User: The target is the C-terminal domain-containing protein of the Activator of Hsp90 ATPase homologue 1/2-like family from Pelagovum pacificum, possibly just one domain of it.

Target sequence: MQKGNDDRCREPCRLRIMSDLLTDTVTAERHLAATPARVFAAYSDPTERATWGAPSDGEAYIVEAEDFREGGTEIVRCGPAENPQVTVETFYHAIRQDALIVLTEVIRHDGTLLACNLTTIELSGTPDGTQIKIIAQVTSFVGASMIRNTENGHNGSLDSLAEYLDG

Starting minibinder, 89 residues: MPITPEEFVNLPPEELEALAREQMPSPEEAREFLLEIFRAAPSKNQKLQVMFQIYNLLYLARSGDFLDGGEEYVEMFKDVGDEVARELQ

Predicted complex (target, then binder):
């Protein structure tokens, strides 16, 4: 829609860019038949996360530059197995052993900003295992389908985690 | 095309599933329908939104109680998702 100068794009271009911006809070919960310590280890160990962390079957989930500690960062590449194009840059803000991880994520596709999220992972011990709750406050730059994808991704990863812990 | 890219990317899950039942009677027809929508999207931003809606269809197909022949749809949605992701490079 651009004619190569700013006059034709001033109002519509600004409005289009801003109309794709949405914020929402999504949650995912699951009861896991494993102790909080076992569940926490599945997150804190990058080898384990690379095993169970793929958002869907046959998709890449490559943990790079990992530093699981308060103030640490990591990069995950995910997407199609042959060429994962989504990057998730994570900054860890709070980590309580076996109980809590608070992080922010910047999500890009081939360099294009998709979302910025504040994510809280809570582990609560139960008589039969652990209740895990993920709360993600999402700022999407690519509309509602990204917010839905974030919720679906967390629910799918908890399904994968449950299967992983049972195996 | 029975739905615009903008309309498609804004469908909530139950309407997305209803659209699939109406417009995707086979995995092959679903593939062509999704590629048509993706290629009709007028900007990179909207193409990215279509890509994520395809990933949302993949999730629905994996969750069970989706269209008859669910495994073939899962495979097709993965393949289309990979293809559109490559086109966005």
């Amino acid at each position: 829609m651009q004619k190569g100068n700013d006059d034709r794009c001033r109002e519509p271009c600004r409005l289009r860019i801003m109309s794709d911006l949405l914020t929402d809070t999504v949650t995912a919960e699951r009861h896991l038949a494993a102790t909080p310590a076992r569940v926490f280890a599945a997150y804190s160990d990058p080898t384990e996360r690379a095993t169970w962390g793929a958002p869907s079957d046959g998709e890449a989930y490559i943990v790079e530059a990992e530093d699981f500690r308060e103030g640490g960062t990591e990069i995950v590449r995910c997407g199609p197995a042959e060429n994962p194009q989504v990057t998730v840059e994570t900054f860890y803000h709070a980590i309580r052993q076996d109980a809590l991880i608070v992080l922010t994520e910047v999500i890009r596709h081939d360099g294009t900003l998709l979302a910025c999220n504040l994510t809280t992972i809570e582990l609560s011990g139960t008589p039969d295992g652990t209740q895990i709750k993920i709360i993600a406050q999402v700022t999407s730059f690519v509309g509602a389908s990204m917010i839905r994808n974030t919720e679906n991704g967390h629910n799918g990863s908890l399904d994968s985690l449950a299967e992983y812990l049972d195996g | 095309m029975p739905i615009t890219p903008e309309e498609f990317v804004n469908l909530p899950p139950e309407e997305l599933e209803a659209l699939a039942r109406e417009q995707m009677p086979s995995p092959e027809e679903a593939r062509e329908f999704l590629l048509e929508i993706f290629r009709a999207a007028p900007s990179k931003n909207q193409k990215l939104q279509v890509m994520f809606q395809i990933y949302n269809l993949l999730y629905l197909a994996r969750s069970g109680d989706f269209l008859d022949g669910g495994e073939e749809y899962v495979e097709m949605f993965k393949d289309v998702g990979d293809e559109v992701a490559r086109e966005l490079q």

Where is the site?

Model: It spans the target's helix from A144 to D159, strand residues H109, T112 and L114, and loops carrying D20, D57 to E59, P80 to Q85, and F141 to G143. The binder approaches mainly through helices 4 and 5. All structures and binding effects here are computed, not measured.

User: Briefly: binder edit A85S and binding?

Model: Improves it, as predicted. In helix 5, alanine offers only a backbone hydrogen bond to target Q85. Serine keeps it and adds side-chain bonds to target Q85 and H109. The small hydroxyl seems to suit these polar neighbors, although binder Q89 loses its contacts. This mutant becomes the parent.

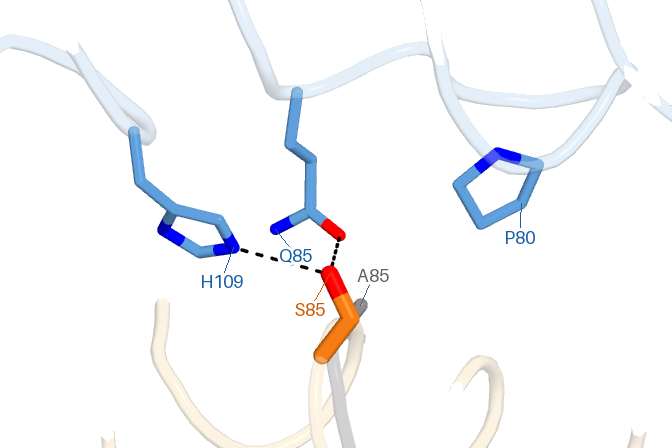
A85S beside target P80, Q85 and H109, with the old side chain gray, the new one orange and target residues blue. Throughout, dashed lines are the polar contacts of just the one model drawn; a bond that most other predictions lack is treated as absent in the text.

User: S63K with L88I would impair recognition of the target. True?

Model: Not true; predicted recognition improves. In helix 4, serine has no lasting target contact, while the longer, positive lysine forms a salt bridge with target D159. In the binder's tail, leucine only grazes target H109, whereas isoleucine rests against it. Either edit could be responsible, and both carry forward into the new parent.

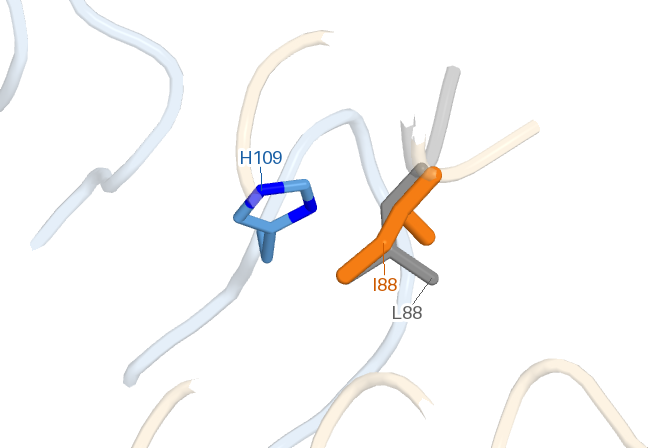
L88I beside target H109.

User: Predict the direction in which N56L with R86L shifts affinity.

Model: Sharply downward, in the model. Binder N56, in helix 4, hydrogen-bonds to the backbone of target S145 and N149 and to the side chains of N149 and N152. Leucine cannot make those bonds and only leans on target R148. In helix 5, R86L trades a salt bridge with target E82 for packing nearby. The lost asparagine network is a plausible cause, but this mutant cannot separate the edits. The parent stays.

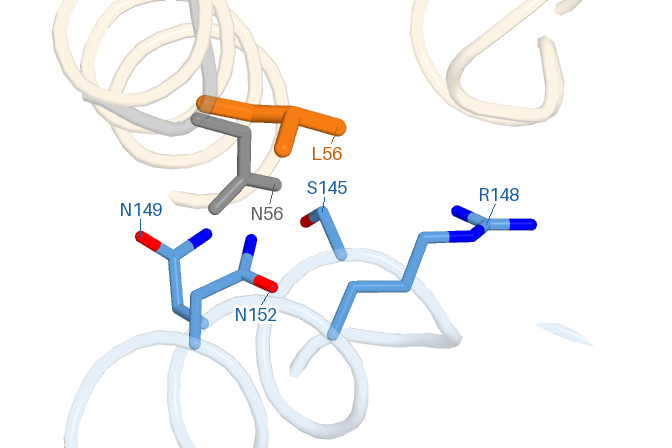
N56L with target S145, R148, N149 and N152.

User: What does Q49A do to binding?

Model: Little, by prediction. This helix 4 glutamine hydrogen-bonds to target D20 and lies against V142. Alanine gives up both, keeping the backbone bond to target S145, so the glutamine side chain appears dispensable. The edit is not kept.

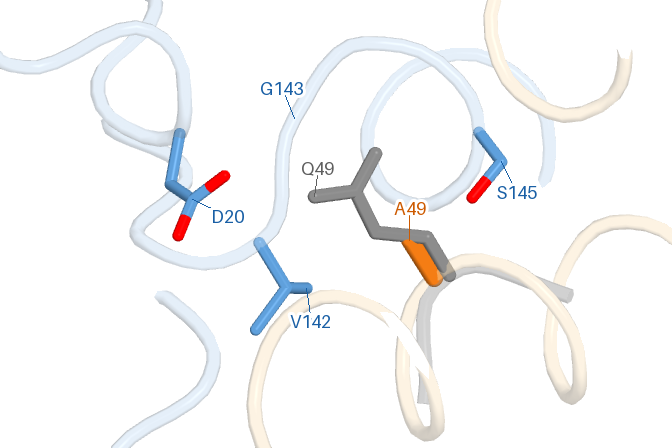
Q49A with target D20, V142, G143 and S145.

User: L58K with K78R would impair recognition. True?

Model: Not true; modelled recognition stays steady. In helix 4, L58 has no stable target contact, while lysine pairs with target D57, as binder R62 now does. In helix 5, arginine keeps K78's contact with target E59 and adds a bond to the D57 backbone. Binder D82 also ends up near the like-charged target E59, possibly offsetting the gains. Neither edit is kept.

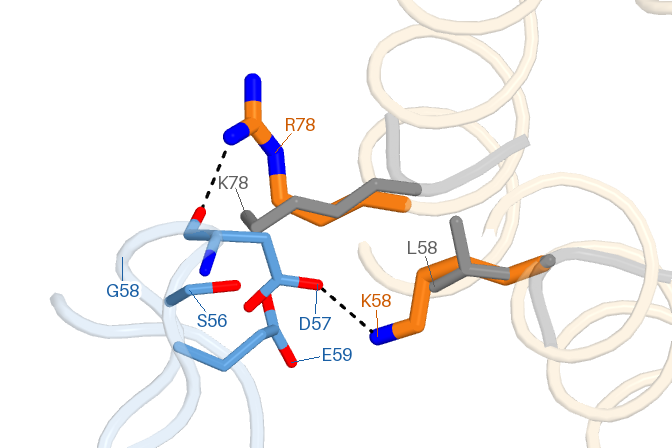
L58K and K78R with target S56, D57, G58 and E59.

User: Which way does I54V shift affinity?

Model: Neither way; affinity is likely unchanged. Neither side chain at this helix 4 position holds a contact with the target, so removing a methyl group plausibly matters little. The parent stays.

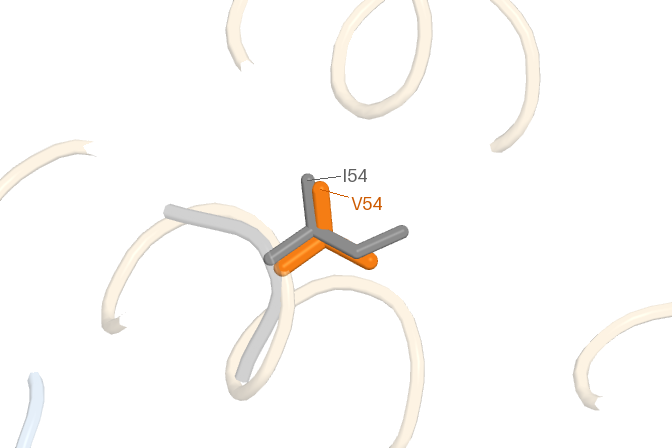
I54V, with no target residue close enough to be drawn.

User: Briefly: Q49T and binding?

Model: Impairs it, in the prediction. Threonine loses glutamine's bond to target D20 and bonds to the V142 backbone instead. Alanine loses the D20 bond harmlessly, so that alone is a poor explanation. Here, though, binder N45 also loses its hydrogen bond to the target F141 backbone, suggesting that the branched threonine disturbs its neighbor. The edit is dropped.

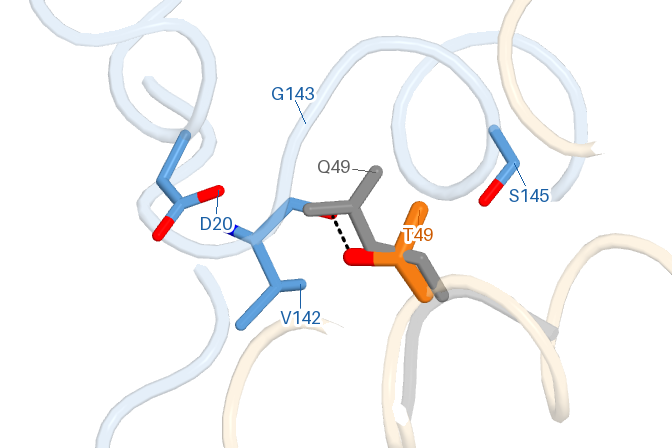
Q49T with target D20, V142, G143 and S145.

User: D82E would impair recognition. True?

Model: Not true; recognition is expected to hold. Both acids at this helix 5 position sit against target P80. The longer glutamate nears the negative target E59, and binder R86 loses its salt bridge, yet neither change carries a clear cost. The parent is unchanged.

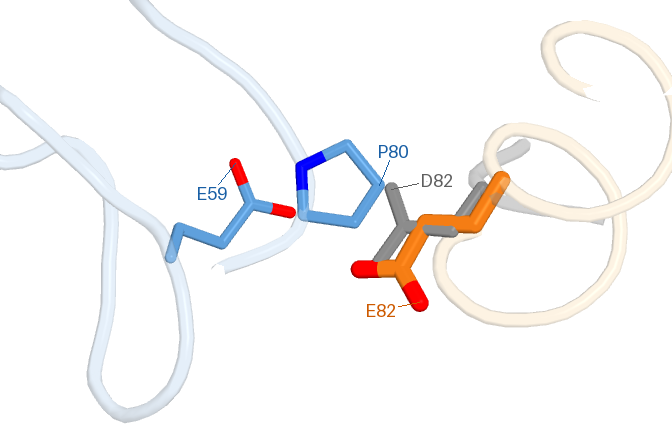
D82E with target E59 and P80.

User: Predict how K78R alone shifts affinity.

Model: Probably in neither direction. Arginine lies against target E59 just as lysine does, preserving the positive charge, and the backbone bond to target D57 seen alongside L58K is absent. The parent keeps lysine.

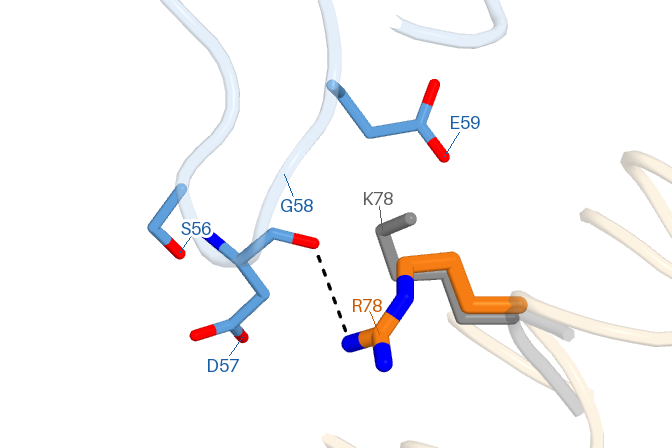
K78R with target S56, D57, G58 and E59.

User: And M51L: what happens to binding?

Model: No real effect is predicted. Methionine in helix 4 packs against target H109, which leucine merely brushes, and binder F52 loses touch with target V142. A similarly sized hydrophobic residue appears adequate despite the looser fit. Methionine stays.

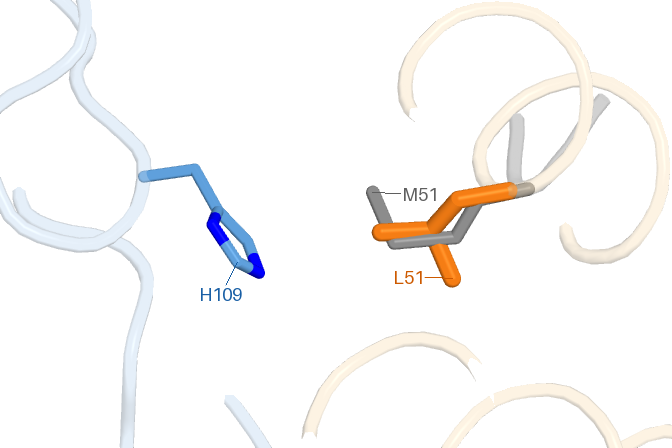
M51L beside target H109.

User: M51A with D82E would impair recognition. True?

Model: True; predicted recognition suffers. Alanine no longer reaches target H109, and the new glutamate shifts from target P80 to the like-charged E59. Binder S85 loses its bonds to target Q85, though binder Y55 gains one to E59. Since D82E alone is neutral, lost bulk at position 51 is the likelier cause, but the combination may matter. Both edits are dropped.

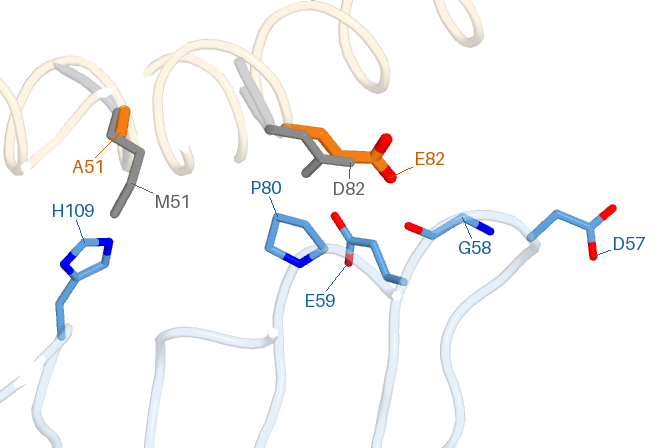
M51A and D82E with target D57, G58, E59, P80 and H109.

User: Which direction does affinity take with L58K alone?

Model: Neither; it likely stays level. Lysine again reaches where leucine does not, forming a salt bridge with target D57, and binder R62 joins in. Binder D82 again approaches target E59. That repulsion, or the cost of stripping water from charged groups, may cancel the benefit. The parent stands.

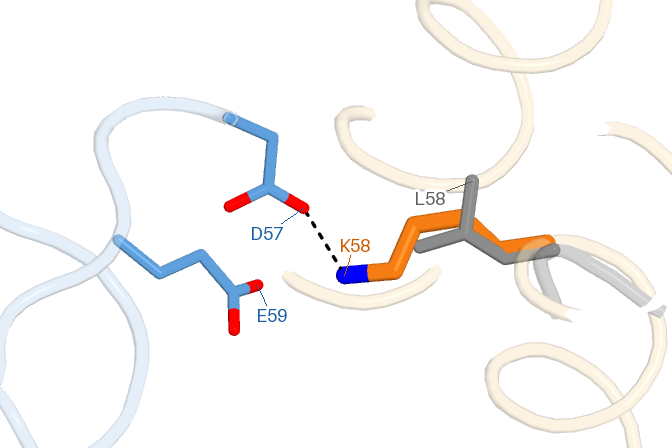
L58K with target D57 and E59.

User: Briefly: R86L alone and binding?

Model: No effect, as modelled. The salt bridge with target E82 gives way to packing against target P80, E82 and N83, plus a backbone bond to target Q85. This apparently even trade points to N56L as the main source of the earlier large drop. R86L is not kept.

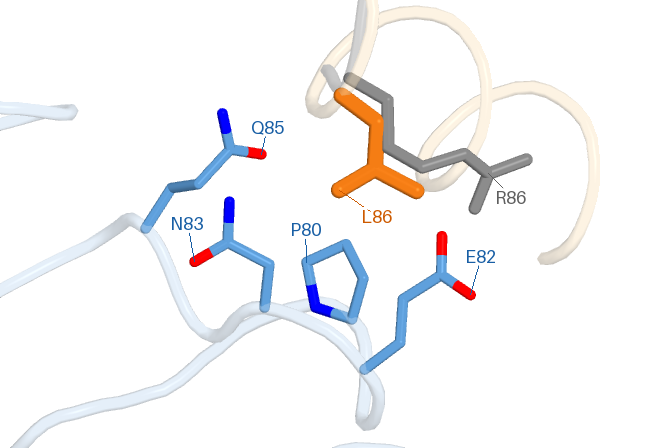
R86L with target P80, E82, N83 and Q85.

User: N45I would impair recognition. True?

Model: True, according to the prediction. Isoleucine preserves this helix 4 residue's packing against target D20 and V142, but its side chain cannot hydrogen-bond to the target F141 backbone. Binder Q49 also switches its bond from target D20 to the V142 backbone. The F141 bond disappears with Q49T too, which suggests it matters. Asparagine stays.

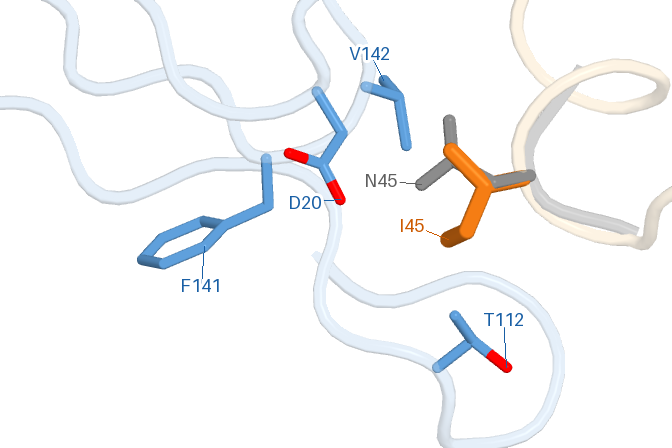
N45I with target D20, T112, F141 and V142.

User: Predict the direction in which F52I shifts affinity.

Model: Neither; affinity likely holds. Phenylalanine in helix 4 nestles among target L114, V142, S145, M146 and N149. Isoleucine misses L114 but retains the rest, so this largely hydrophobic patch seems not to require an aromatic ring. The parent keeps phenylalanine.

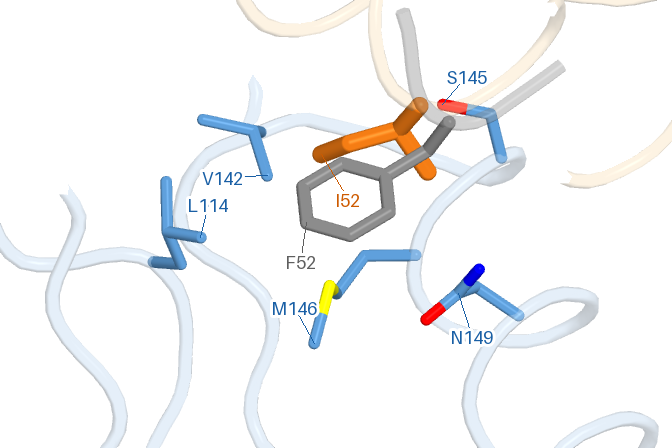
F52I with target L114, V142, S145, M146 and N149.

User: Which design comes out best overall?

Model: The one carrying A85S, S63K and L88I. It is predicted to bind better than the start, with a confidently modelled interface.

Final sequence: MPITPEEFVNLPPEELEALAREQMPSPEEAREFLLEIFRAAPSKNQKLQVMFQIYNLLYLARKGDFLDGGEEYVEMFKDVGDEVSREIQ

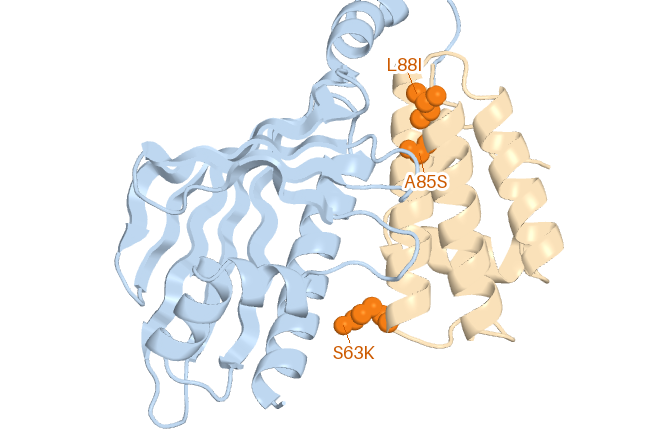
The whole final complex, with the target pale blue, the binder pale orange and the side chains that differ from the start as orange spheres.

User: What does this target want from a binder?

Model: The predictions favor a helix 4 that combines well-placed hydrogen bonds with hydrophobic packing. Binder N56 bonds to the target helix around N149, and binder N45 to the backbone of target F141; both appear to need their polar amides. Between them, binder L48, M51 and F52 cover target H109, L114, V142 and M146. Leucine is tolerated at 51 and isoleucine at 52, while L48 is untested.

Around that core, the predictions favor a small hydroxyl at binder position 85, facing target Q85 and H109. They also favor lysine at 63, opposite target D159, together with isoleucine at 88, against H109, though only as a pair. Extra positive charge near target D57 brings no predicted gain.

They argue against hydrophobic replacements for binder N45 or N56, against threonine at 49, and probably against shrinking position 51 to alanine.